Researcher: The target is a histidine kinase from Sporomusaceae, possibly just one domain of it: MINDVQDVKDVAKEKSRQLNCEIDKELKLQERLNRIAHDLRDAVDMTIEMRQQSPQSKGEVTRLWENFLGQFLGYIKHRSKESKDNLLSGISWTRMKLF

The starting minibinder is: SEIEREVRREFQRRGQNIQNTFQEELDAFDEGDEEKYERLDREFDEKMRRFVRNLLDALEIIADRRRGRRRRNRRLRRLLEEMEEEEQ

The two are predicted to dock like this:
Amino acid sequence: MINDVQDVKDVAKEKSRQLNCEIDKELKLQERLNRIAHDLRDAVDMTIEMRQQSPQSKGEVTRLWENFLGQFLGYIKHRSKESKDNLLSGISWTRMKLF
Amino acid sequence: SEIEREVRREFQRRGQNIQNTFQEELDAFDEGDEEKYERLDREFDEKMRRFVRNLLDALEIIADRRRGRRRRNRRLRRLLEEMEEEEQ
Repeated sequence: MINDVQDVKDVAKEKSRQLNCEIDKELKLQERLNRIAHDLRDAVDMTIEMRQQSPQSKGEVTRLWENFLGQFLGYIKHRSKESKDNLLSGISWTRMKLF
Repeated sequence: SEIEREVRREFQRRGQNIQNTFQEELDAFDEGDEEKYERLDREFDEKMRRFVRNLLDALEIIADRRRGRRRRNRRLRRLLEEMEEEEQ
């Protein structure tokens, strides 16, 4: 079966297809994360401008961010409990360049 | 600048601490320890709130073109001191 020349070619073909499918999924995820990152950068730029132009708005802008994160992290908490998979695991904070 | 690197390292340390707290929260949930789970859940939320507030402060300081480098470094050191006091 595996020793048959045709069977070896069939196995190699399927492995190549599986690898291509996984690469496609990763590229789609990267594209979505890029769009999200773009919007987040815009929001950060808006936040900085608002805080510099109107220091008294600092509290309101912070509350907007806390509300956004509460909704997002609440979803992450829910899905992590459902799947029994820590969706934040594996993040290397030492490799992140925060600024 | 060296103070920017110190501040970045502090955020990295806090990020790891938050991640560890979340893992403990999930472990407590799986064990059915409701009181521990609820305590850790509140700790995670509070740590994340402080992390975000401090990060926005740092980014504003770094992006401020109206002030010179010496003033920015002084503000960053003050921020680092405030963050370290939060841990007390």

Modeller: All structures and binding effects here are predicted from computer models, not measured.

Researcher: The first design changes the binder with F29->H, D30->E and Y37->E. F29 rests against the target's K81, Y37 hydrogen-bonds to that lysine, and D30 forms a salt bridge with the target's K84. What happens?

Modeller: It is predicted to bind more tightly and becomes the parent. H29 stays against K81, E30 lies against K84 without the salt bridge, and E37 pairs with K81. The binder's unchanged E25 also gains salt bridges to the target's K77 and K81. More negative charge probably suits this lysine-rich patch, though no single change can take the credit.

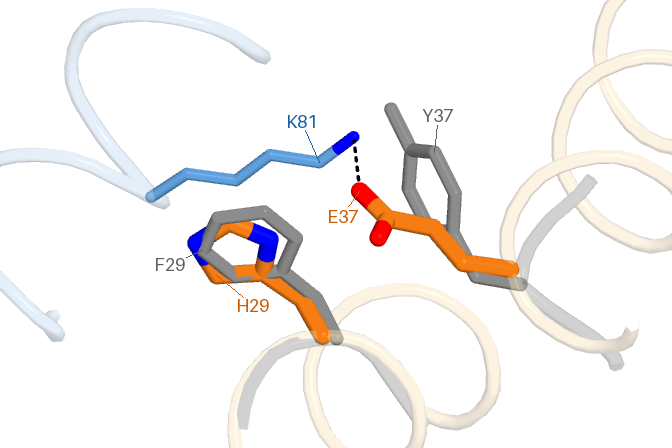
Y37->E and F29->H beside K81, with old side chains gray, new ones orange and target residues blue. Here and below, any dashes link polar atoms that lie close in one sampled model; the discussion ignores those that don't recur across predictions.

Researcher: Next come Q19->L, L56->F and E60->K. Q19 hydrogen-bonds to the target's W93 and L88 backbone, L56 sits against its W65, and E60 pairs with its R51 and K58.

Modeller: Predicted binding is much weaker, so the parent stays. L19 touches the target's L88, I91 and W93 but cannot hydrogen-bond through its side chain, while F56 and K60 find no stable partner. Lost hydrogen bonds, extra bulk or a lysine facing positive charges could each be responsible.

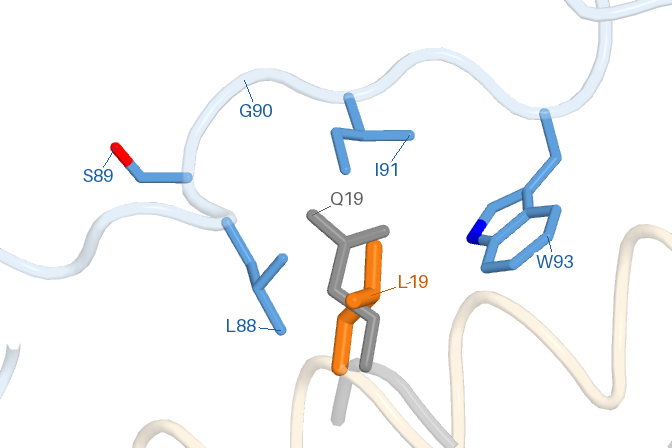
Q19->L near the target's L88, S89, G90, I91 and W93.

Researcher: What about Q12->M? This glutamine in the binder's first helix touches the target's W93 and hydrogen-bonds to the backbone of W93 and M96.

Modeller: The change is predicted to be harmless, but brings no gain and is not kept. M12 only grazes those two residues, which suggests the hydrogen bonds are dispensable.

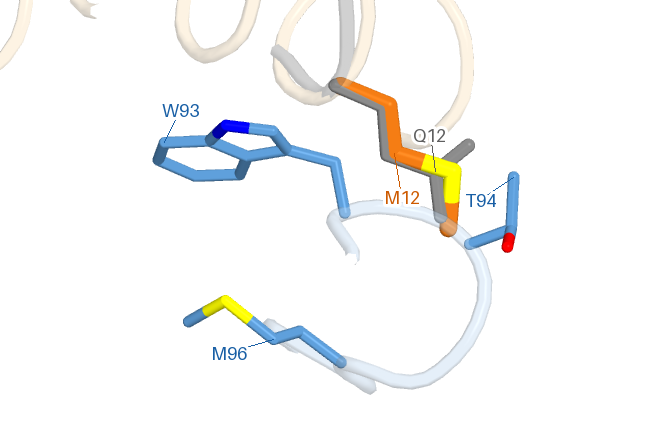
Q12->M near the target's W93, T94 and M96.

Researcher: And E4->S? Near the start of that helix, E4 just brushes the target's F99.

Modeller: Predicted binding is about the same, and the parent stands. Serine is just as marginal a contact, so there was probably little to lose.

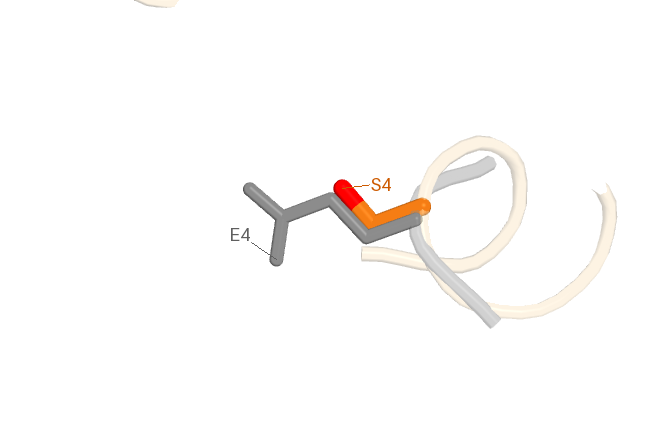
E4->S, with no target residue near enough to draw.

Researcher: Q23->L replaces a binder glutamine that hydrogen-bonds to N86, in a target loop.

Modeller: That design is predicted to bind far more weakly and is dropped. L23 hardly reaches N86, and the binder's V52 loses contact with the target's L69. Leucine has no amide to offer the asparagine, so the lost hydrogen bond is the likely cause.

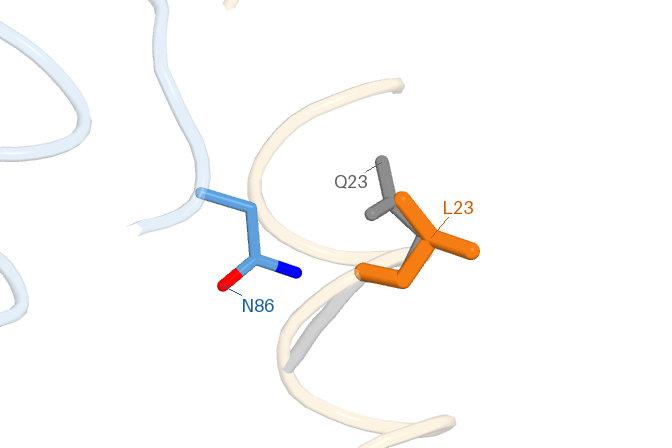
Q23->L beside the target's N86.

Researcher: In the binder's second helix, V52 lies against the target's L69. How does V52->T fare?

Modeller: Tighter binding is predicted, making this the new parent. T52 keeps L69 and adds the target's E66, while the binder's Q12 picks up the target's T94. Threonine has valine's shape with a hydroxyl in place of a methyl, which may suit a spot between a leucine and a glutamate.

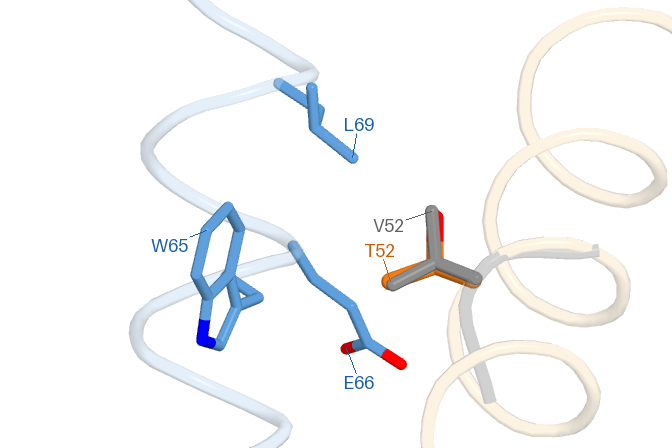
V52->T among the target's W65, E66 and L69.

Researcher: E31->R reverses the charge of a binder residue with no lasting target contact.

Modeller: It is predicted to be neutral and is not adopted. The arginine finds no partner either, so charge here seems unimportant.

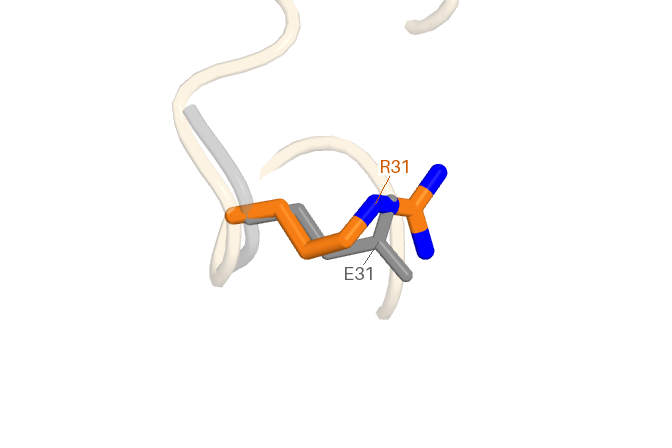
E31->R, with no target residue within drawing range.

Researcher: The binder's Q16 leans on the target's W93. What does Q16->E do?

Modeller: Predicted binding hardly moves, and the parent remains. Glutamate is nearly the same shape and leans on W93 too, apparently untroubled by its charge.

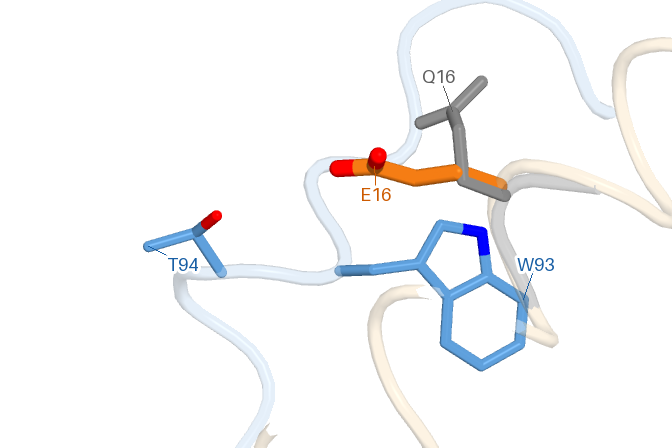
Q16->E beside the target's W93 and T94.

Researcher: And Q16->N, shortening that same side chain against W93?

Modeller: This is also predicted to be harmless, and Q16 stays. Asparagine still reaches the tryptophan, so the contact seems to tolerate small differences in length as well as charge.

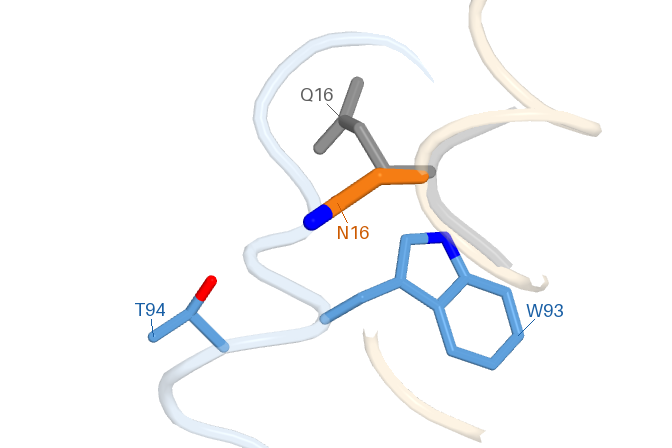
Q16->N beside the target's W93 and T94.

Researcher: Now H29->W, D57->Y and E60->Y. H29 touches the target's K81, D57 forms salt bridges with its R51 and K58, and E60 also pairs with R51.

Modeller: Together they are predicted to be very harmful, and none is kept. W29 still touches K81, Y57 only skims R51, and Y60 lies against the target's I48 and Q52. The binder's E30 and L56 also lose contacts with the target's K84 and T62, respectively. Aromatic packing probably fails to replace the salt bridges, although the tryptophan may share the blame.

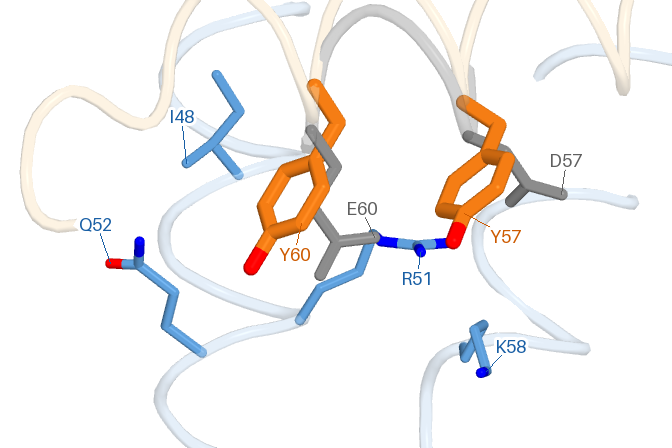
E60->Y and D57->Y near the target's I48, R51, Q52 and K58.

Researcher: Another design combines Q12->V, F51->M and L56->Y. Q12 contacts the target's W93, T94 and M96 backbone, F51 touches W93, and L56 sits against the target's T62 and W65.

Modeller: The prediction is for much weaker binding, so the parent is unchanged. V12 and M51 still touch W93, but the hydrogen bond to M96 is gone. Y56 keeps W65 and trades T62 for the target's T47, while the binder's A63 loses the target's I48. A bulky ring at 56 may unsettle this end of the helix, but its effect cannot be separated from the others.

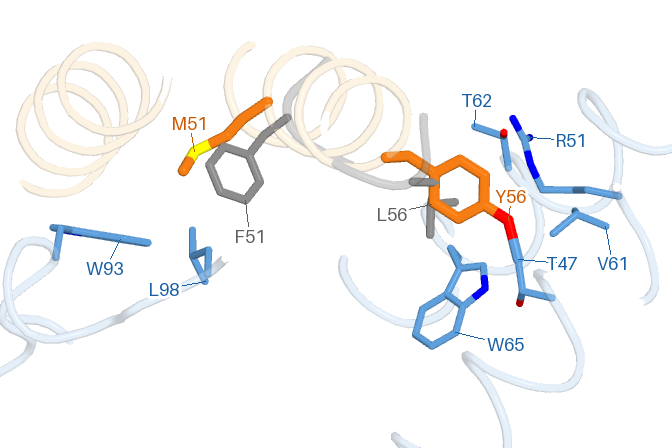
L56->Y and F51->M near the target's T47, R51, V61, T62, W65, W93 and L98.

Researcher: Back at the binder's E4, which scarcely touches the target's F99, what about E4->L?

Modeller: No real difference in binding is predicted, and E4 stays. Leucine does settle against F99, but several binder residues already surround that ring, so another may add little.

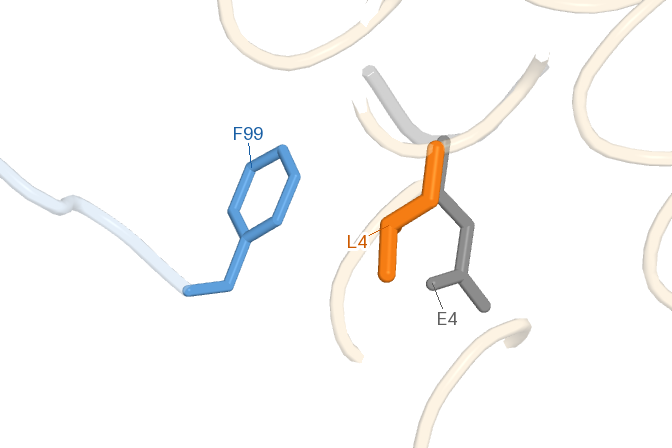
E4->L beside the target's F99.

Researcher: L26->F changes a leucine in the binder's first helix that touches the target's S80, K81 and N86.

Modeller: This is predicted to be helpful, and the design becomes the parent. F26 keeps those contacts and reaches the target's K84 and D85. The binder's E30 gains a salt bridge to K84, and its Q19 a hydrogen bond to the backbone of the target's I91. The larger ring probably fills more of the space where the target's helix turns into a loop.

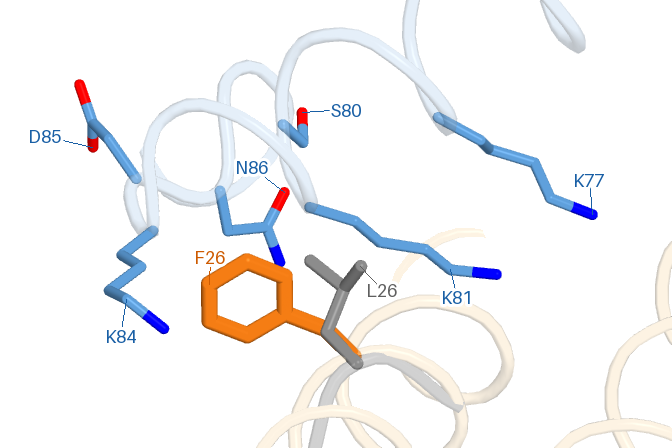
L26->F among the target's K77, S80, K81, K84, D85 and N86.

Researcher: How about K36->E, in the binder's second helix? K36 has no consistent target contact.

Modeller: The design is predicted to bind about as tightly as the parent, which stays. E36 makes no stable contact either. The binder's Q19 loses its bond to the target's I91, apparently at little cost.

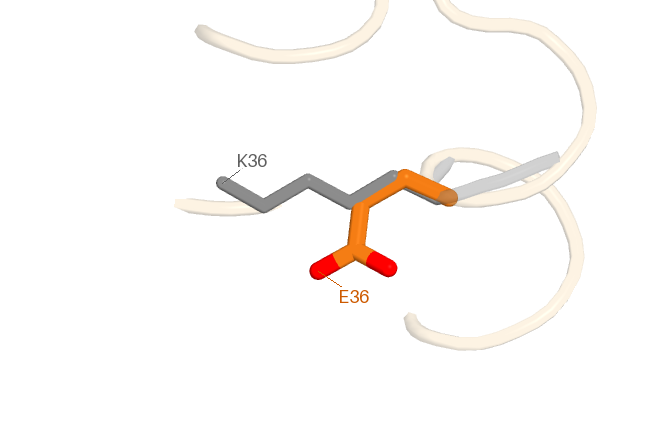
K36->E, with no target residue close enough to show.

Researcher: Consider Q19->Y, F44->L and L56->D. Q19 hydrogen-bonds to the target's W93 and the backbone of L88 and I91. F44 rests on the target's L73 and K77, and L56 on its T62 and W65.

Modeller: It is predicted to bind far more weakly and is set aside. No reliable bound arrangement emerges, so there are no new contacts to interpret. Crowding at 19, a smaller side chain at 44 and a charge against W65 are all possible causes.

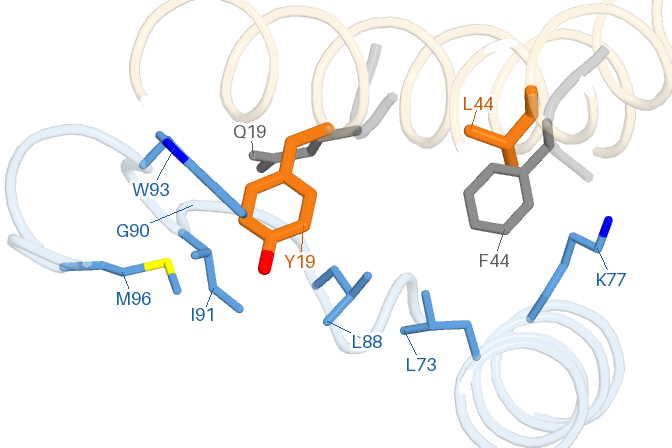
Q19->Y and F44->L near the target's L73, K77, L88, G90, I91, W93 and M96.

Researcher: And M48->L? The binder's M48 lies against L73 on a target helix.

Modeller: The swap is predicted to be harmless, without improving on the parent, and is not kept. L48 touches both L73 and the target's L69, so either hydrophobic side chain seems adequate.

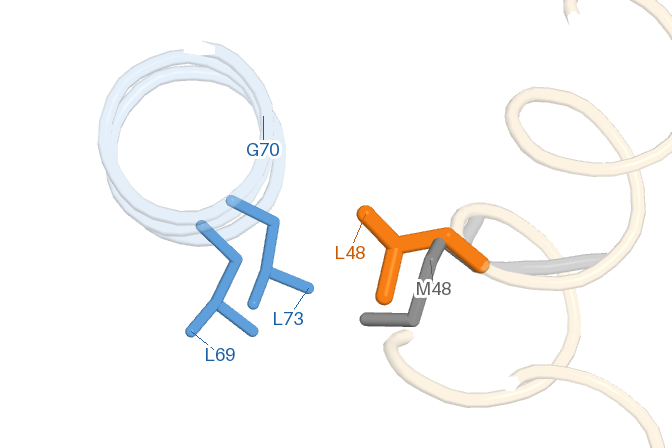
M48->L near the target's L69, G70 and L73.

Researcher: Which design is best overall?

Modeller: The one carrying L26->F, F29->H, D30->E, Y37->E and V52->T. It has a confidently modelled interface and is predicted to bind much more tightly than the start. Its sequence is: SEIEREVRREFQRRGQNIQNTFQEEFDAHEEGDEEKEERLDREFDEKMRRFTRNLLDALEIIADRRRGRRRRNRRLRRLLEEMEEEEQ

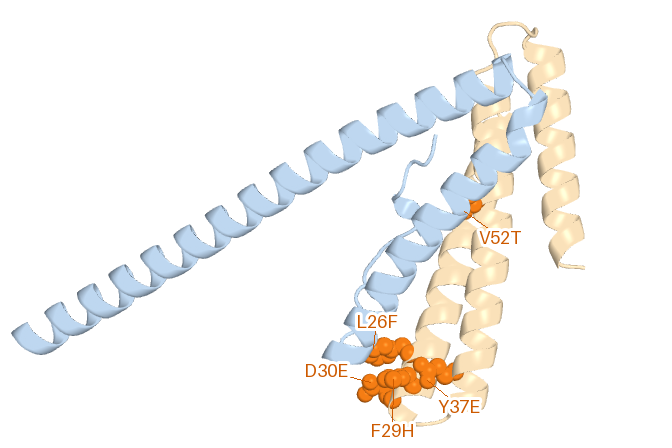
The final complex, with the target pale blue, the binder pale orange and side chains that differ from the start as orange spheres.

Researcher: What does this target want from a binder?

Modeller: The predictions favor acidic side chains at binder positions 25, 30, 37 and 41, facing the target's K77, K81 and K84, and at 57 and 60, near its R51 and K58. The clearest evidence, from single changes, favors phenylalanine at 26, a hydrogen-bonding glutamine at 23 and threonine at 52.

The modelled interface also rests on the binder's Q19, bonded to the target's L88 to W93 stretch, and on hydrophobic packing. The binder's F22, F44 and M48 cover the target's L73 to L88 region, L56 meets its W65, and V7, F11, L55, L59 and I62 surround its F99. Binder positions 4, 12, 16, 31, 36 and 48 tolerate the single changes tried.

The predictions argue against leucine at 23. They also caution against replacing Q19, putting an aromatic or acidic residue at 56, or removing the acids at 57 and 60, though those changes appear only in combinations.